# Shaping a minibinder for a bacterial heme-binding protein

An isoleucine sits on a helix of the target, just beyond a threonine-glycine loop, offering a branched, oily side chain. What should a binder place around it? The target is a heme-binding protein from a BD1-7 clade bacterium, possibly one domain of it, and the binder has 68 residues. Every structure and binding effect here, however plausible, is computed rather than measured.

Target sequence: MDIINRPQIGYRSALALVDAALTTAEAMGIQICACVVDVSGRVVAQATMNNAPHIAEELCLRKARTALLGISSAQFAEAVGSTGSIAQSMLHVDLTLLGGGLPILVDSISVGAFAVGGATVDQDVECANRALAQLLSE

Starting binder: RRYNRMSLKIEYFKDGDGNYVSFRATLYAVDDDDDEELLMEEVFPDTADGALALVDFLLRGRDELARR

Predicted complex (target, then binder):
């Protein structure tokens, strides 16, 4: 039997990251969904603020799954731009060109991804960056 | 030396008629000082198949980053 070992974010850290995101969103005065996915794209932790837009959960999940590629969804969107065929092709896969998703790297190893969705793209990115920086500093 | 993220750059190329035909994807490892080191670079057709190949390219780069 062929078995692999792959490090993944633990649920306690995932919950802490989601909590940091919601706390940050409250300080920013925005209403969001935050989620953490493992390396297979399965939700490990998720929370949605009471007044977040209904679409926030789906956007958040797509942003996190995009960041499993190892770059932020904002960096992916910036690199792809609106030129050529790449942007159109992303409509056919479970990826998005909306910022707010971040890879979670530990010693250069991807252990999952995290995203914020529901506010403006710039607010989602700021909230996500601040929450992740806070968690990594603890 | 620890690399904490990747950076992707894409350059598009046109044919003589002005149609986009290919793109070059360049992937960098980025350290804590924001210094970039080339990880991988590859040219793909500017088609749906090329876009899917870009996804595989990013996954290969992510795995390459883990080896550094």
């Amino acid at each position: 039997m062929d078995i692999i070992n792959r490090p993944q974010i633990g649920y306690r850290s995932a919950l802490a990251l989601v909590d940091a995101a919601l706390t940050t969103a409250e300080a920013m005065g925005i209403q969001i969904c935050a989620c953490v996915v493992d390396v297979s794209g399965r939700v490990v932790a998720q929370a949605t603020m009471n007044n977040a837009p209904h679409i926030a959960e789906e956007l958040c999940l797509r942003k996190a799954r995009t960041a499993l590629l190892g770059i932020s969804s904002a960096q992916f969107a910036e690199a792809v731009g609106s030129t050529g065929s790449i942007a159109q092709s992303m409509l056919h896969v479970d990826l998005t060109l909306l910022g707010g998703g971040l890879p979670i790297l530990v010693d250069s190893i991807s252990v999952g991804a995290f995203a914020v969705g529901g506010a403006t793209v710039d607010q989602d990115v700021e909230c996500a960056n601040r929450a992740l920086a806070q968690l990594l500093s603890e | 030396r620890r690399y904490n993220r990747m950076s992707l750059k894409i350059e598009y190329f046109k044919d003589g008629d002005g149609n986009y035909v290919s793109f070059r994807a360049t992937l960098y490892a980025v350290d804590d000082d924001d210094d970039e080191e080339l990880l991988m670079e590859e040219v793909f057709p500017d088609t749906a198949d090329g876009a899917l190949a870009l996804v595989d390219f990013l996954l290969r780069g992510r795995d390459e980053l883990a080896r550094r």

Initially, the binder's first strand runs past target I71, Q75, A79 and V80. Binder Y12, F23, A51 and L54 gather around that isoleucine, I86, while the binder's helix continues past target L69 toward I109. Each candidate is made from the best design so far and compared with it; mutations always name binder residues.

## Y3I and L58F

What happens with isoleucine near the binder's N-terminus and phenylalanine in its helix?

Prediction: The candidate comes out far behind. Originally, Y3 makes a backbone hydrogen bond to target S108, and L58 nestles against target L69, I71 and F76. A rigid ring may crowd that hydrophobic patch, but the mutant cannot be placed reliably on the target, so its contacts offer no explanation.

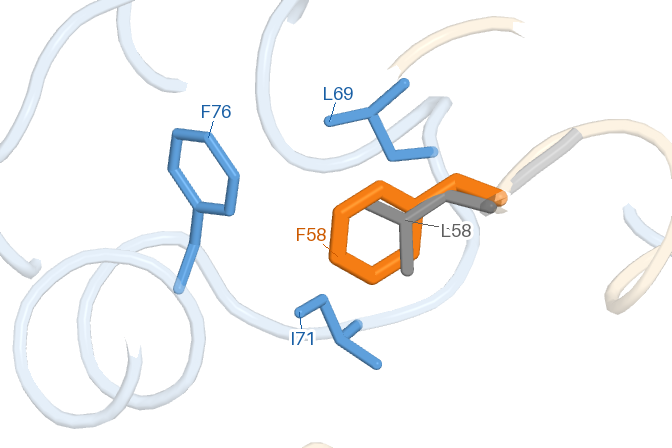
L58F beside target L69, I71 and F76, with the old side chain gray, the new one orange and target residues blue. Only one of the repeated predictions is pictured each time, with dashes for its possible hydrogen bonds; only those that persist from model to model count as bonds in the text.

## F23E and L59F

How does the binder fare with glutamate in its second strand and another ring in its helix?

Prediction: Computed binding is much weaker. E23 still meets target I86, and F59 still meets target L69. Contact alone says little about chemical fit: replacing phenylalanine with a carboxylate beside isoleucine probably costs hydration without providing a charged partner. The starting design stays.

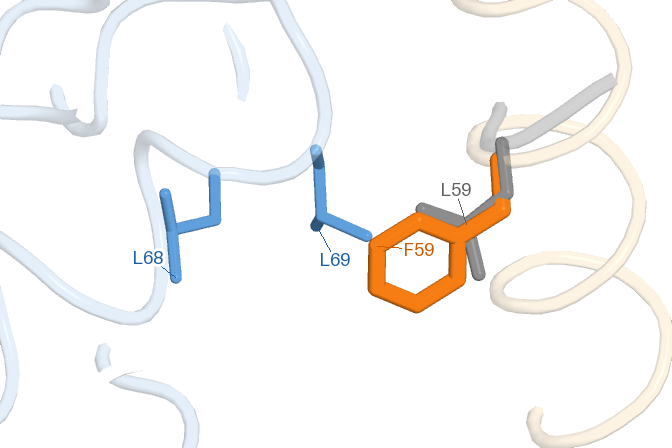
L59F with target L68 and L69.

## R2M and R62A

What follows from replacing two arginines?

Prediction: This pair is expected to hurt badly. R2 only grazes target D107, but R62 hydrogen-bonds to the backbone of target L68 and lies against G70 and S110. Neither replacement keeps a steady contact. Those interactions may outweigh R62's repulsion from nearby target R6, although the loss at position 2 could also matter.

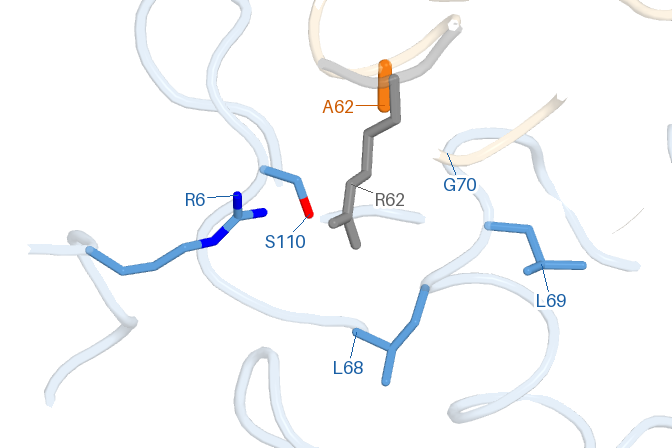
R62A with target R6, L68, L69, G70 and S110.

## D46G and R62M

What about glycine in a loop and methionine in the helix?

Prediction: The candidate falls far behind, with no dependable bound arrangement. D46 normally rests against target G84 and S85, hydrogen-bonding to the latter. Glycine has no side chain to contribute, and methionine offers much of arginine's length without its hydrogen-bond donors. Either loss could be responsible.

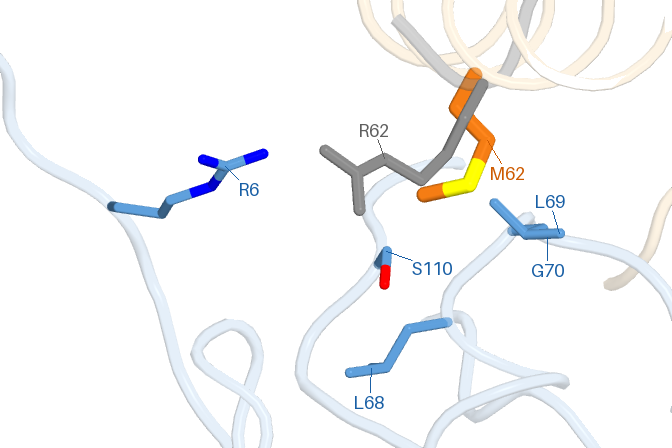
R62M near target R6, L68, L69, G70 and S110.

## M6G and A51Y

What if one side chain disappears while another grows?

Prediction: Modelled binding weakens sharply. Removing M6's side chain gives up packing against target G70 and I71, and the backbone hydrogen bond to target Q75 shifts from binder L8 to G6. Y51 keeps target I86 and reaches S89, but binder Y12 loses its hydrogen bond to target T83. Lost strand packing and a bulky tyrosine are both plausible causes.

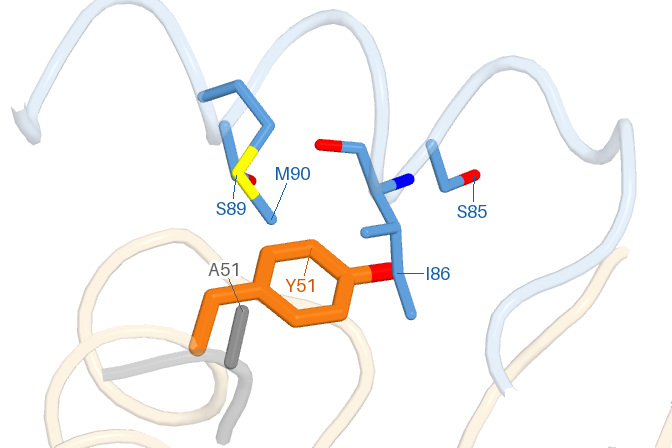
A51Y with target S85, I86, S89 and M90.

## A48L and L65F

How do larger hydrophobic residues at opposite ends of the helix compare?

Prediction: This candidate comes out ahead. A48 scarcely reaches target S89, whereas L48 lies against both S89 and H92. F65 settles onto target S108, which L65 only skims along with L105. The added packing apparently outweighs losing binder Y3's backbone hydrogen bond to S108. Both mutations carry forward into the new best design so far.

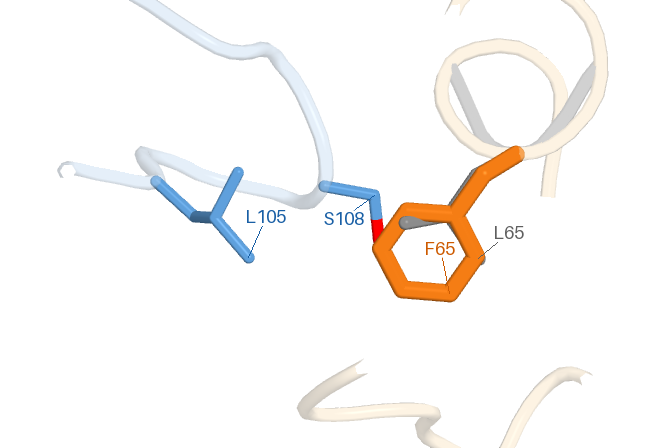
L65F with target L105 and S108.

## Y20F and F65D

What is the effect of removing a hydroxyl and introducing an aspartate?

Prediction: Binding is computed to be weaker. F20 preserves the tyrosine's contacts with target T83 and G84, while D65 retains only a glancing touch on target S108. Binder Y3 recovers its hydrogen bond, yet the design loses ground. The missing ring at 65 is the likelier explanation.

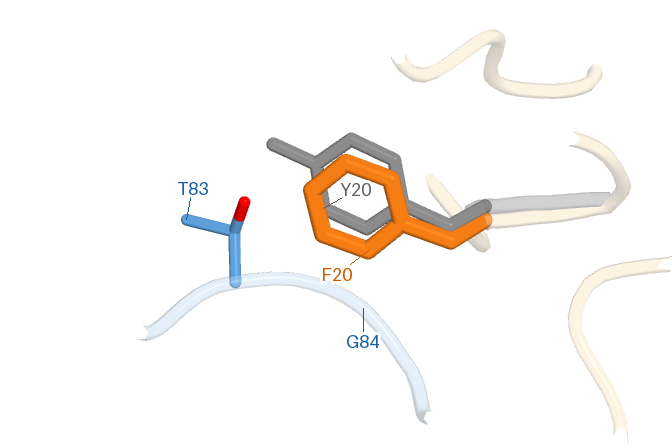
Y20F with target T83 and G84.

## K9G and F65L

What happens when leucine returns to 65 alongside a glycine in the first strand?

Prediction: The pair is expected to hurt. L65 again just brushes target L105 and S108, and Y3's hydrogen bond returns. G9 loses the lysine's faint contact with target A79. This fits a preference for phenylalanine at 65, though glycine's flexibility could also destabilize the strand.

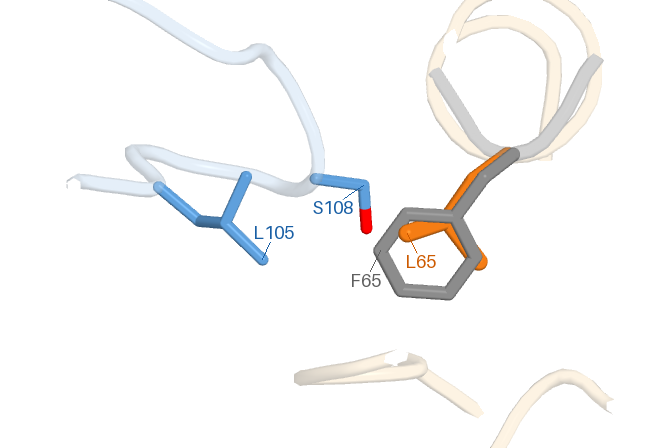
F65L with target L105 and S108.

## V55M and L59Y

What do methionine and tyrosine do one helical turn apart?

Prediction: Computed binding stays about level. M55 engages target L69, F76 and L95, going beyond valine's marginal contacts, and Y59 keeps leucine's contact with L69. Meanwhile, binder Y12 loses target T83 and G84, and binder Y20 gains a hydrogen bond to T83. Gains and losses may cancel; neither mutation is kept.

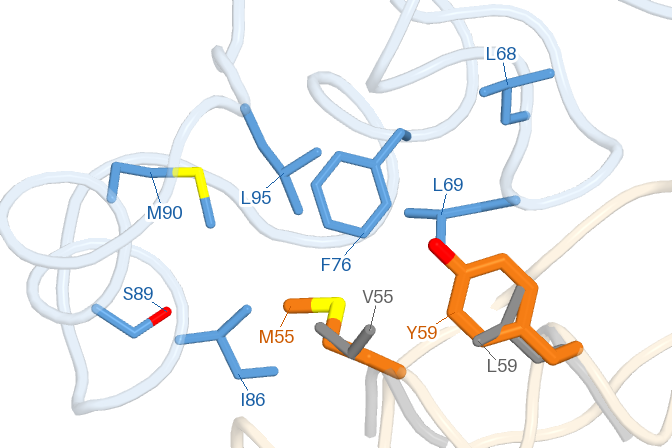
V55M and L59Y with target L68, L69, F76, I86, S89, M90 and L95.

## F23I and D46G

How does isoleucine in the second strand combine with glycine in the loop?

Prediction: The candidate comes out behind. I23 still touches target I86. G46 retains a backbone hydrogen bond to target S85 but loses aspartate's other interactions with G84 and S85. Binder Y12 and Y20 also trade target T83 for S85, suggesting that the original residues help seat the binder around this loop.

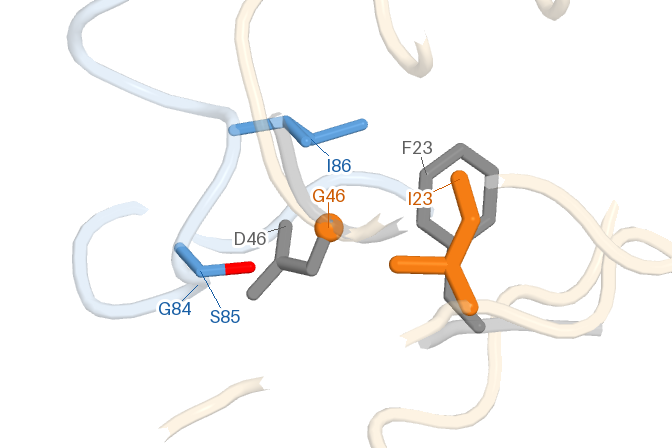
D46G and F23I with target G84, S85 and I86.

## F23Q and A51L

What comes of glutamine at 23 and leucine at 51?

Prediction: Modelled binding is weaker. L51 trades alanine's contact with target I86 for S89, M90 and V93. Q23 remains beside I86, while binder Y12 loses I86, G84 and its hydrogen bond to T83. A polar amide probably covers isoleucine less well than phenylalanine does, but this pair cannot separate the two effects.

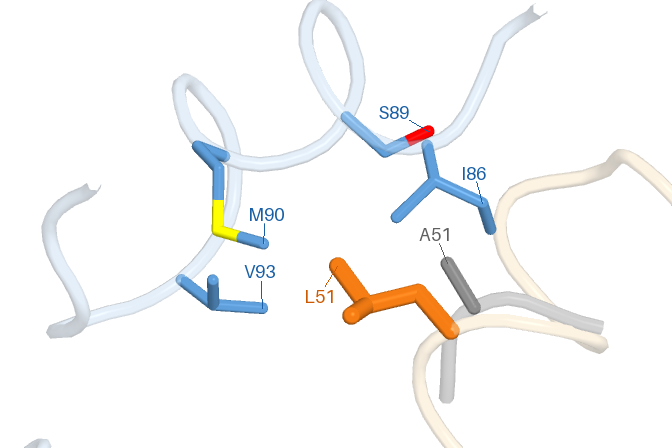
A51L with target I86, S89, M90 and V93.

## A51L and V55I

And if that same leucine is paired with isoleucine at 55?

Prediction: Computed binding is stronger. L51 again reaches target S89, M90 and V93, and I55 turns valine's light contact with target L69 and L95 into packing. Both plausibly fill hydrophobic space, even though positions 51 and 54 give up target I86. This makes F23Q the likelier liability in the preceding candidate. Both mutations join the best design so far.

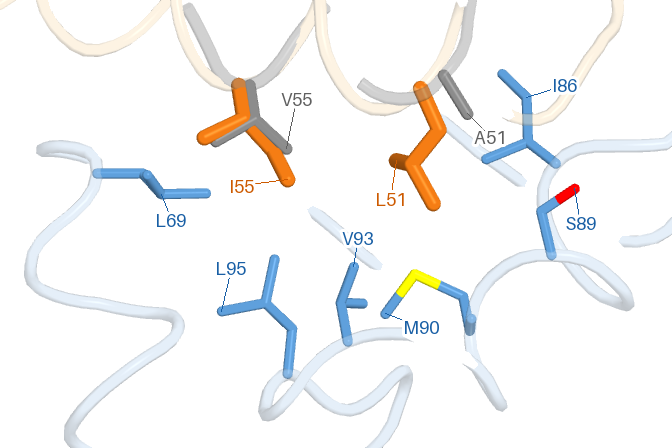
A51L and V55I with target L69, I86, S89, M90, V93 and L95.

## L8P and Y12R

How does the first strand respond to proline and arginine?

Prediction: These mutations are expected to hurt greatly. P8 loses leucine's contact with target A79 and its backbone hydrogen bond to Q75; proline has no amide hydrogen and fits strands poorly. R12 keeps only target T83, whereas tyrosine also covers V80, G84 and I86. Both changes plausibly loosen the strand.

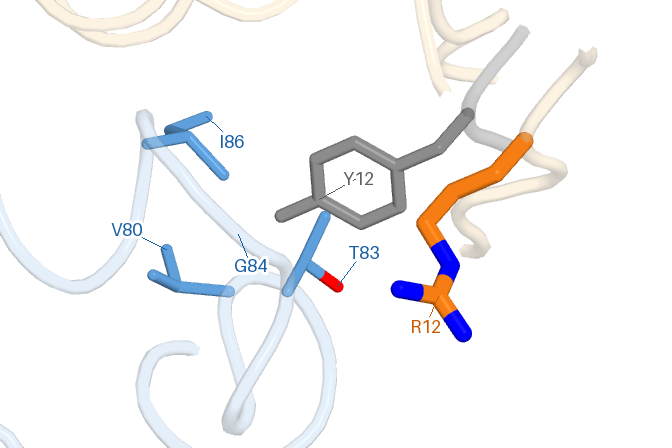
Y12R with target V80, T83, G84 and I86.

## I10S and D46S

What do two serines bring?

Prediction: The candidate lands far behind. S10 gains a hydrogen bond to the backbone of target A79 but loses isoleucine's contact with V80. S46 keeps a backbone hydrogen bond to target S85 and touches I86, while surrendering aspartate's remaining interactions with G84 and S85. New hydrogen bonds apparently cannot repay the lost fit.

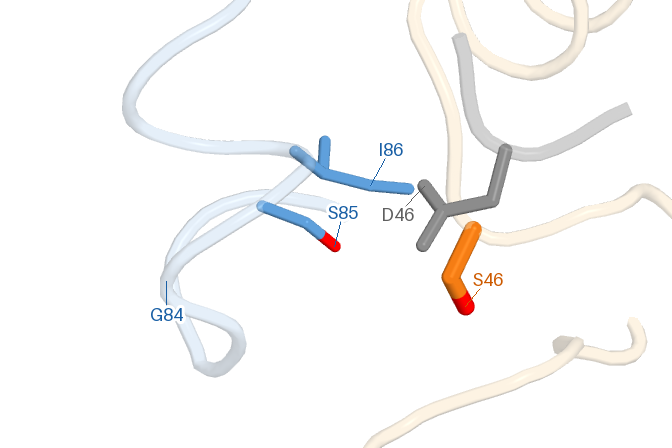
D46S with target G84, S85 and I86.

## Y20P and E42D

What changes with a loop proline and a shorter acid in the third strand?

Prediction: Modelled binding is essentially unchanged. P20 rests on target T83 and G84 just as tyrosine does, and neither acid at 42 makes steady contact. Binder M6 loses target I71. Position 20 seems not to require an aromatic ring, but the best design so far stands.

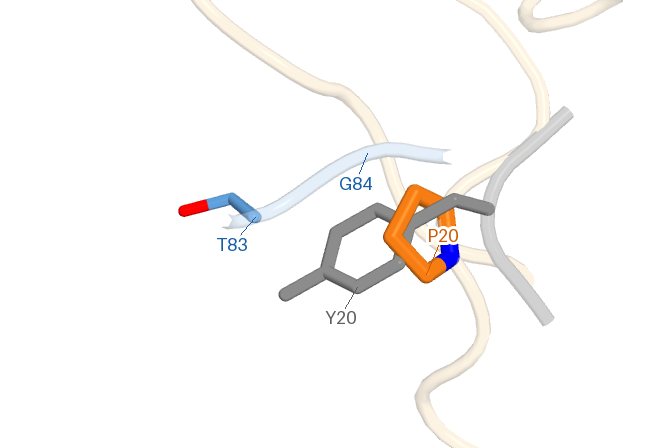
Y20P with target T83 and G84.

## I10Y and A66V

How do tyrosine in the first strand and valine near the helix's end compare?

Prediction: Computed binding is far weaker. Y10 still meets target A79 and V80, and V66 still meets target I109. Binder Y12 loses target I86, while binder D46 gains a hydrogen bond to target S85. These modest shifts do not explain so large a drop; crowding by tyrosine or valine's poorer fit to helices might contribute.

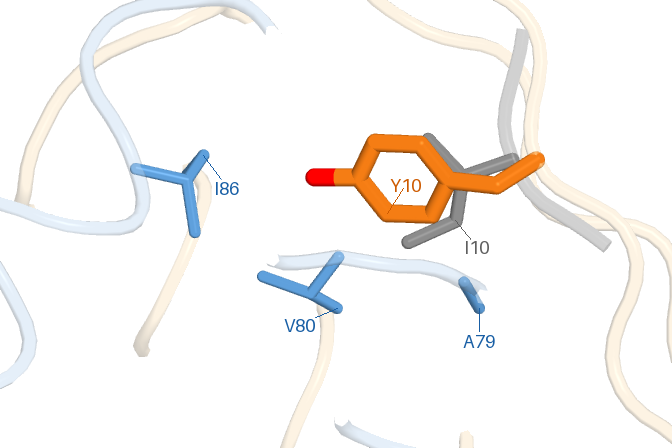
I10Y with target A79, V80 and I86.

## S7K and Y12F

What happens with lysine at 7 and phenylalanine at 12?

Prediction: The two designs come out about even. K7 loses serine's hydrogen bond to target Q75. F12 loses tyrosine's packing and hydrogen bond with target V80 but still covers T83, G84 and I86. The ring therefore seems more important than its hydroxyl. Neither mutation carries forward.

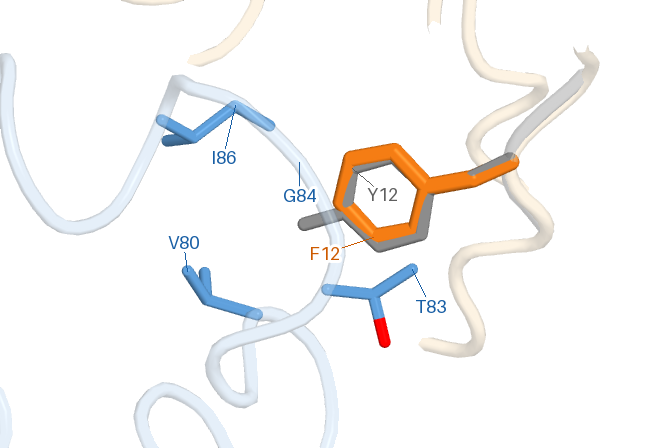
Y12F with target V80, T83, G84 and I86.

## What this target wants from a binder

The best design overall carries A48L, A51L, V55I and L65F. It comes out far ahead of the start in the prediction, with a confidently modelled interface.

Final binder: RRYNRMSLKIEYFKDGDGNYVSFRATLYAVDDDDDEELLMEEVFPDTLDGLLALIDFLLRGRDEFARR

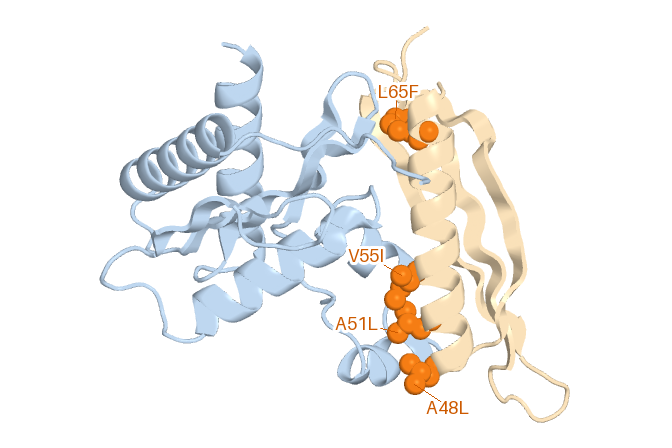
The final complex, with the target pale blue, the binder pale orange and side chains that differ from the start as orange spheres.

The predictions favor fuller hydrophobic packing along the binder's helix: L48 against target S89 and H92, L51 against M90 and V93, I55 against L69 and L95, and F65 against S108. They also favor keeping binder L58 beside target F76 and a small residue at 66.

Around target I86, they favor aromatic rings at binder positions 12 and 23, with D46 holding the neighboring S85. Binder M6, L8 and I10 supply aliphatic packing along target I71, A79 and V80, while binder R62 donates a hydrogen bond to target L68 despite the nearby positive charge. Binder positions 7, 20 and 42 appear more tolerant.

The predictions discourage polar replacements at 23, glycine or proline in the first strand, resizing I10, and removing D46 or R62. Because the mutations come in pairs, each individual preference remains an inference.